# Reading a minibinder's interface with GTP cyclohydrolase 1

The target is GTP cyclohydrolase 1: MEKRKPRAAVDQPVRTASCNGYALAEKQPPLQRSRSGEAPSRSWKTAAGGHPLESWKEERTRSEEDNEMNLPGLAAAYTTILSALGEDPQRQGLLKTPWRAATAMQYFTKGYQETITDVLNDAIFDEDHDEMVIVKDIDMFSMCEHHLVPFIGKVHIGYLPNKQVLGLSKLARIVEIYSRRLQVQERLTKQIAVAITEALQPAGVGVVIEATHMCMVMRGVQKMNSKTVTSTMLGVFVKKLIRS

The starting binder has 76 residues: GDEDEEEFLDKLLKLLKKLKDEDVSDDEFKDKAIDFLQKNKKKMKGSLAIIMLQIFIAVMLGDKDKIIEHVEEMKQ

The site is a largely nonpolar stretch of target strands, including I134, H156 to L160 and G204 to V208, bordered by loops carrying E131, M132 and K136. The binder faces it with helices 2 and 3. Every structure and outcome here is computed, and none is measured at the bench.

## Helix 3 and its neighbours

Problem: True or false: D31→L, K42→R and A49→F together change predicted binding very little.

Solution: False; it deteriorates sharply, and no reliable complex emerges. Originally, binder D31 forms a salt bridge with target K136, while K42 and A49 graze target E131 and L160. Lost charge pairing or added bulk could be responsible.

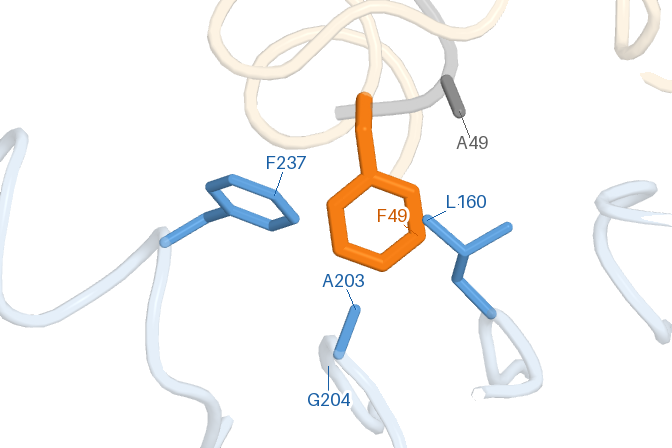
Binder A49→F near target L160, G204 and F237, with the old side chain gray, the new one orange and target residues blue. These views use one predicted model apiece and draw its polar contacts as dashes; the text goes by what most predictions agree on, which may be fewer bonds.

Problem: Do K30→D, L53→S and M74→I affect how the binder binds?

Solution: They seem to: predicted binding weakens greatly, leaving the binder's placement uncertain. Of these positions, only L53 has lasting contacts, nestling among target M132, G158, L160, G204, V205 and M233. Small, polar serine is the likeliest culprit, though it is not tested alone.

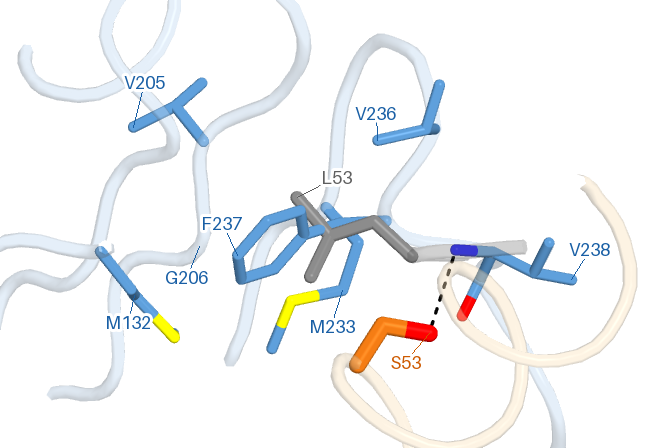
Binder L53→S near target M132, V205 and M233.

Problem: Suppose we swap in F56→S. Is that an upgrade?

Solution: No, a large predicted downgrade, without a trustworthy pose. The binder's ring covers target I134 and H156 to G158. Glycine has no side chain, so it probably leaves room that phenylalanine fills and serine cannot.

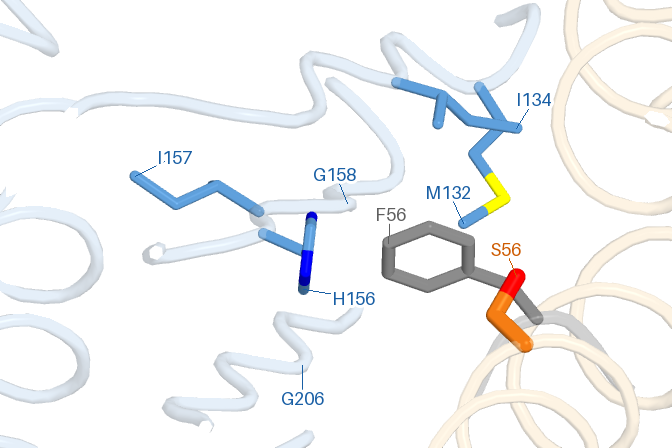
Binder F56→S near target I134, H156 and G158.

Problem: How does binding shift, if at all, with I57→T, M60→Q and E73→K?

Solution: It shifts far downward in the prediction, and docking becomes unreliable. Binder I57 lies against target G206 and V208, and M60 against target H156 and V208; E73 has no regular partner. Making two packing residues polar plausibly does the damage.

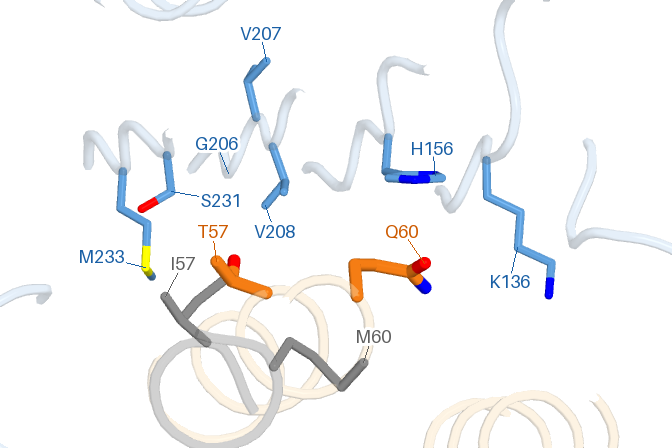
Binder I57→T and M60→Q near target H156, G206 and V208.

Problem: Would I57→V improve our hit?

Solution: Yes, a predicted improvement, making this the best design so far. Valine keeps target G206 and V208 and adds M233. Binder K30 gains a salt bridge with target E210, while L61 loses target S231. A shorter, still nonpolar side chain may let the helix seat better.

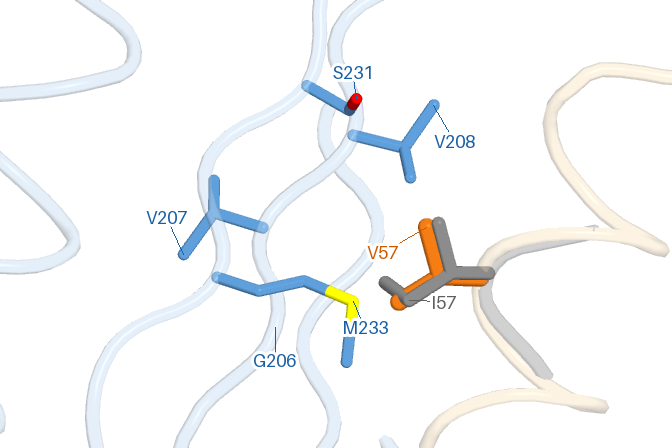
Binder I57→V near target G206, V208 and M233.

## Helices 2 and 3 across the strands

Problem: True or false: adding I34→V and S47→E to the best design so far changes predicted binding very little.

Solution: False; it improves, and both carry forward. Binder V34 retains isoleucine's contact with target I134 and adds K136. Binder Q38 now meets target I134, and L61 regains target S231. Position 47 stays off the interface, which points to valine without proving it.

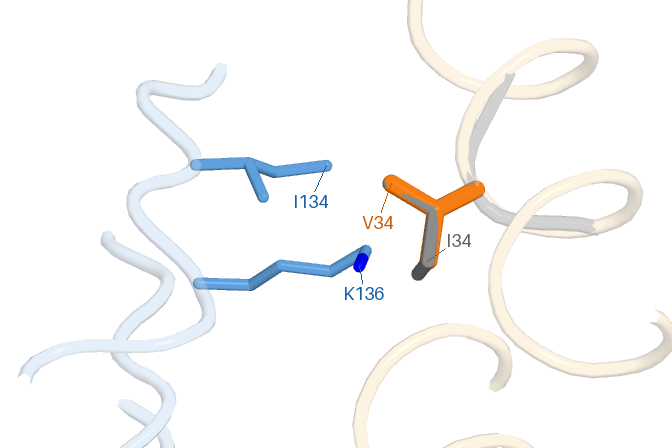
Binder I34→V near target I134 and K136, with the old binder overlaid on the new pose.

Problem: Does L61→K affect binding?

Solution: It doesn't appear to in the prediction, so leucine stays. The binder repositions, and lysine reaches target V208 and V229 as well as leucine's partner, S231. Its long hydrocarbon stem may stand in for leucine.

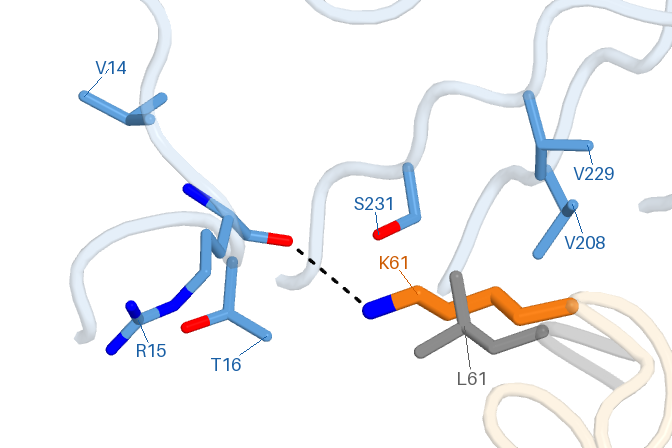
Binder L61→K near target V208, V229 and S231.

Problem: Suppose we combine I50→E, I51→L and L61→K. Is that an upgrade?

Solution: No, more of a predicted wash, and none is kept. Binder position 50 trades target V236 and F237 for L160 and V238, position 51 remains unengaged, and K61 repeats its contacts. Tolerance of glutamate suggests that position 50 is partly exposed.

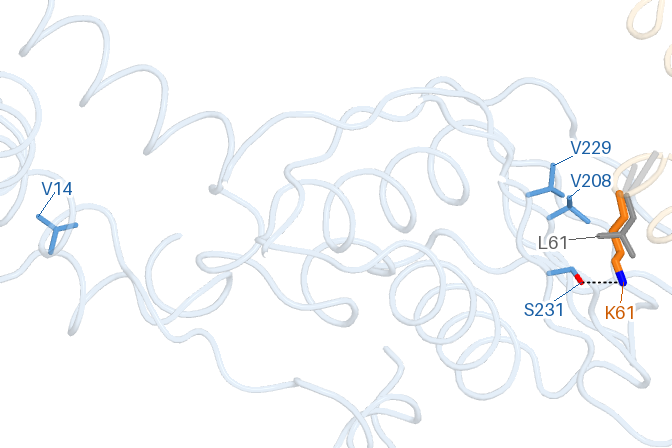
Binder L61→K near target V14, V208 and V229.

Problem: How does binding shift with L37→F and L61→K?

Solution: Predicted binding holds level, so neither is retained. Binder F37 presses against target I134, which leucine only brushes, but Q38 loses that same partner, so the two changes may cancel. Binder K61 again reaches target V208, V229 and S231.

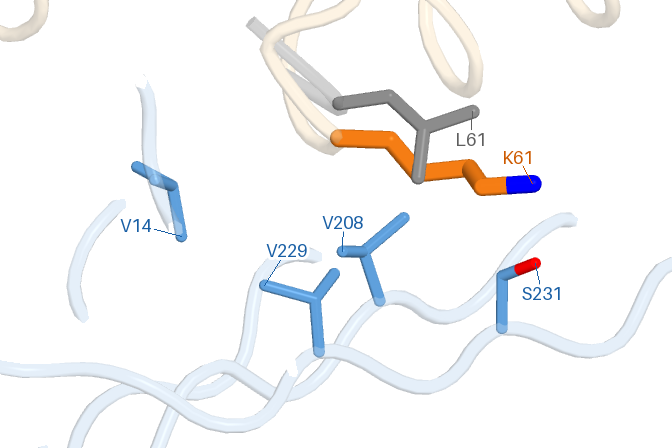
Binder L61→K beside target V208, V229 and S231.

Problem: Would L53→Q improve on the best design so far?

Solution: No, a major predicted setback. Glutamine keeps target M132, G158 and F237 but loses L160, G204 and V205, and binder L61 leaves target S231. Like the serine mutant, this suggests a pocket unsuited to polar groups.

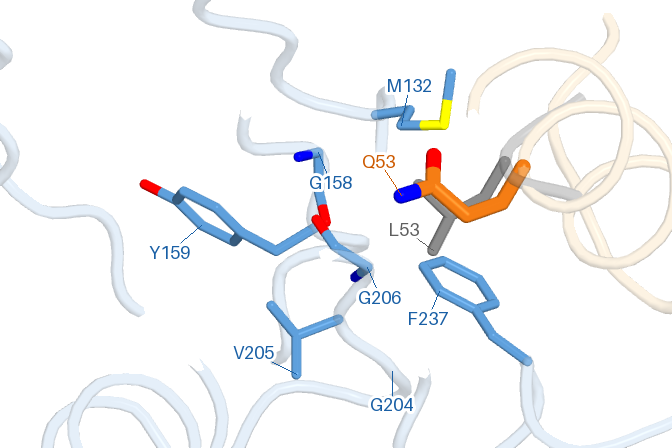
Binder L53→Q near target M132, G158 and F237.

Problem: True or false: K30→P, D31→E and D63→Y change predicted binding very little.

Solution: False; it deteriorates, and the binder moves. Proline removes the salt bridge to target E210 and may distort helix 2. Binder E31, like aspartate, pairs with target K136 near the like-charged D137, and position 63 remains without a stable partner. Proline is the main suspect, though not isolated.

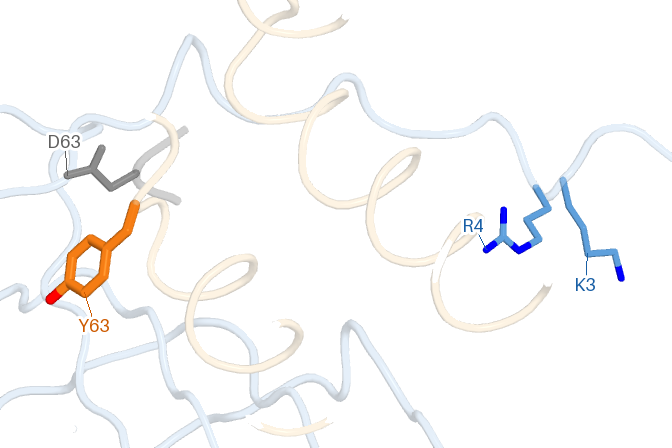
Binder D63→Y near target K3 and R4.

Problem: Does F56→W affect binding?

Solution: It seems to: predicted binding weakens greatly. Tryptophan touches the same target residues as phenylalanine, but the binder is displaced, with V34 losing target I134 and V57 losing target V208. Taken with serine, this suggests a space closely fitted to phenylalanine.

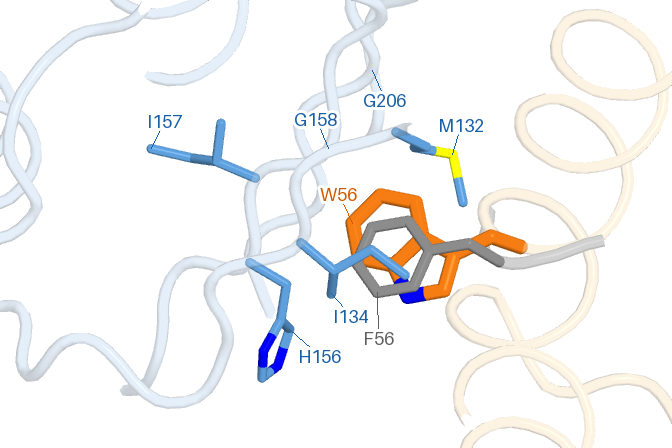
Binder F56→W near target I134, H156 and G158.

## The rim and outlying loops

Problem: Suppose we swap in H70→F on helix 4. Is that an upgrade?

Solution: No, a wash in the prediction, so histidine stays. It skims target I242, whereas phenylalanine rests against target L241 and binder M74 picks up target K240. These peripheral contacts apparently add little.

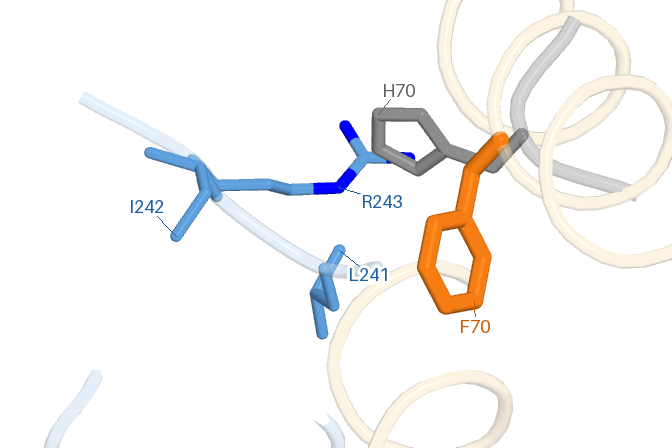
Binder H70→F near target L241 and I242.

Problem: How does binding shift with D21→K, Q38→N and A49→G?

Solution: Predicted binding shifts upward, and all three enter the best design so far. Binder N38 and G49 loosen their predecessors' contacts with target I134 and L160, while position 21 stays uninvolved. Binder F56 gains target M132, and L61 loses target S231. Smaller rim residues might let the core settle, but no single substitution can claim the credit.

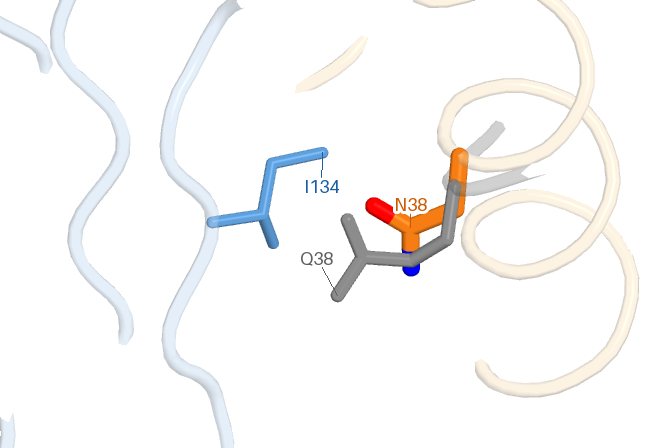
Binder Q38→N near target I134.

Problem: Would E28→D and G49→Q improve our hit?

Solution: No, the predicted change is lateral, and neither is kept. Unlike glycine, glutamine sits firmly against target L160 and hydrogen-bonds to the backbone of target D130. However, the binder readjusts and F56 loses target M132, perhaps offsetting the gain. Binder position 28 has no partner either way.

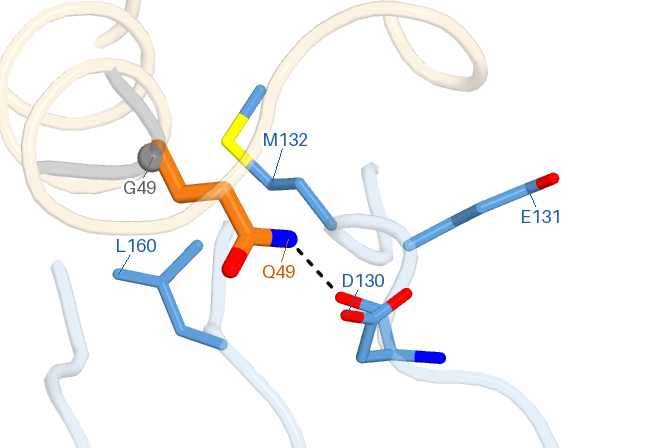
Binder G49→Q near target D130 and L160.

Problem: True or false: S25→I changes predicted binding very little.

Solution: False; it deteriorates, although neither side chain holds a target contact. The binder reorients: V34 loses target I134, D27 approaches the like-charged target E210, and L61 regains target S231. Serine may help cap the start of helix 2, which would make the effect indirect.

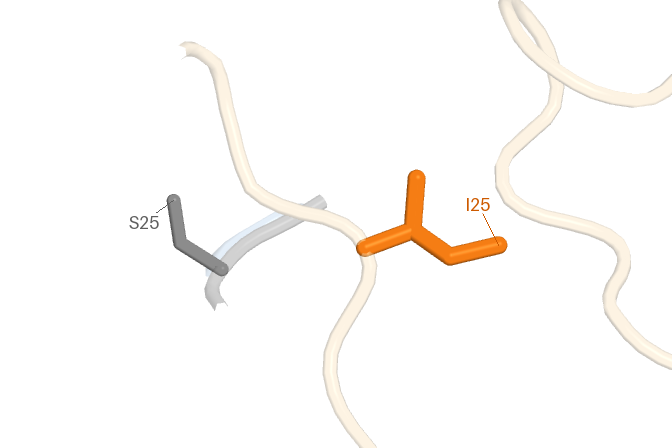
Binder S25→I, with the old binder overlaid on the new pose and no target residue close enough to draw.

Problem: Do D26→Q and H70→N affect binding?

Solution: They seem to: predicted binding weakens. Neither original residue engages the target in the best design so far; Q26 stays clear, and N70 only grazes target L241 and I242. The contacts don't explain this loss.

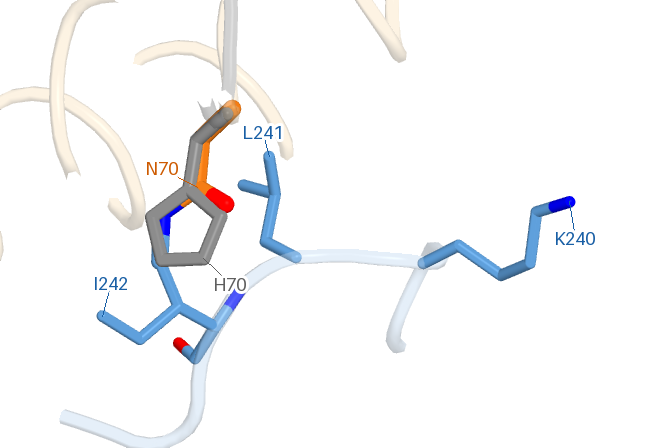
Binder H70→N near target L241 and I242.

Problem: Suppose we swap in N38→T and K45→R. Is that an upgrade?

Solution: No, a large predicted downgrade. Binder position 38 still skims target I134. Where K45 brushes target D130, arginine lies against D130 and E131 and forms a salt bridge with E131. Binder Q54 gains target L241, but V34, L53 and F56 lose target I134, L160 and M132 respectively as the binder moves. The new rim contacts may pull it off its seat.

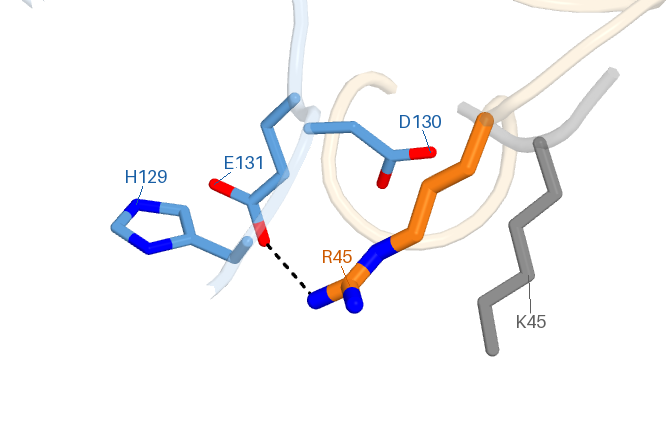
Binder K45→R near target D130 and E131.

## What the target wants

The best design overall carries D21→K, I34→V, Q38→N, S47→E, A49→G and I57→V. It has a confidently modelled interface and is predicted to bind far better than the start.

Its sequence is: GDEDEEEFLDKLLKLLKKLKKEDVSDDEFKDKAVDFLNKNKKKMKGELGIIMLQIFVAVMLGDKDKIIEHVEEMKQ

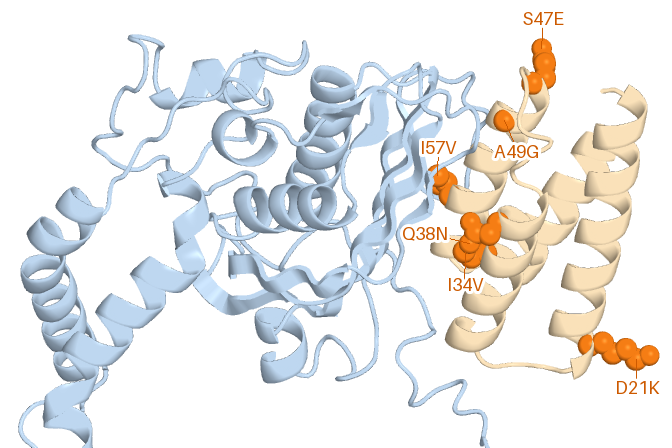
The final complex, with the target pale blue, the binder pale orange and side chains differing from the start as orange spheres.

The predictions favor a closely fitted nonpolar face on binder helix 3: leucine at 53 among target M132, L160 and V205, phenylalanine at 56 over target I134 and H156 to G158, and valine at 57 against target G206, V208 and M233. Binder M60 extends this face to target H156 and V208. On helix 2, the favored design places V34 against target I134 and K136, with K30 and D31 forming salt bridges to target E210 and K136, although none of these is tested alone.

Binder positions 49, 50, 61 and 70 tolerate some variation, but extra contacts there bring no predicted gain. The predictions argue against polar residues at 53, a much smaller or larger residue at 56, isoleucine in place of S25, and rim contacts gained at the expense of central packing.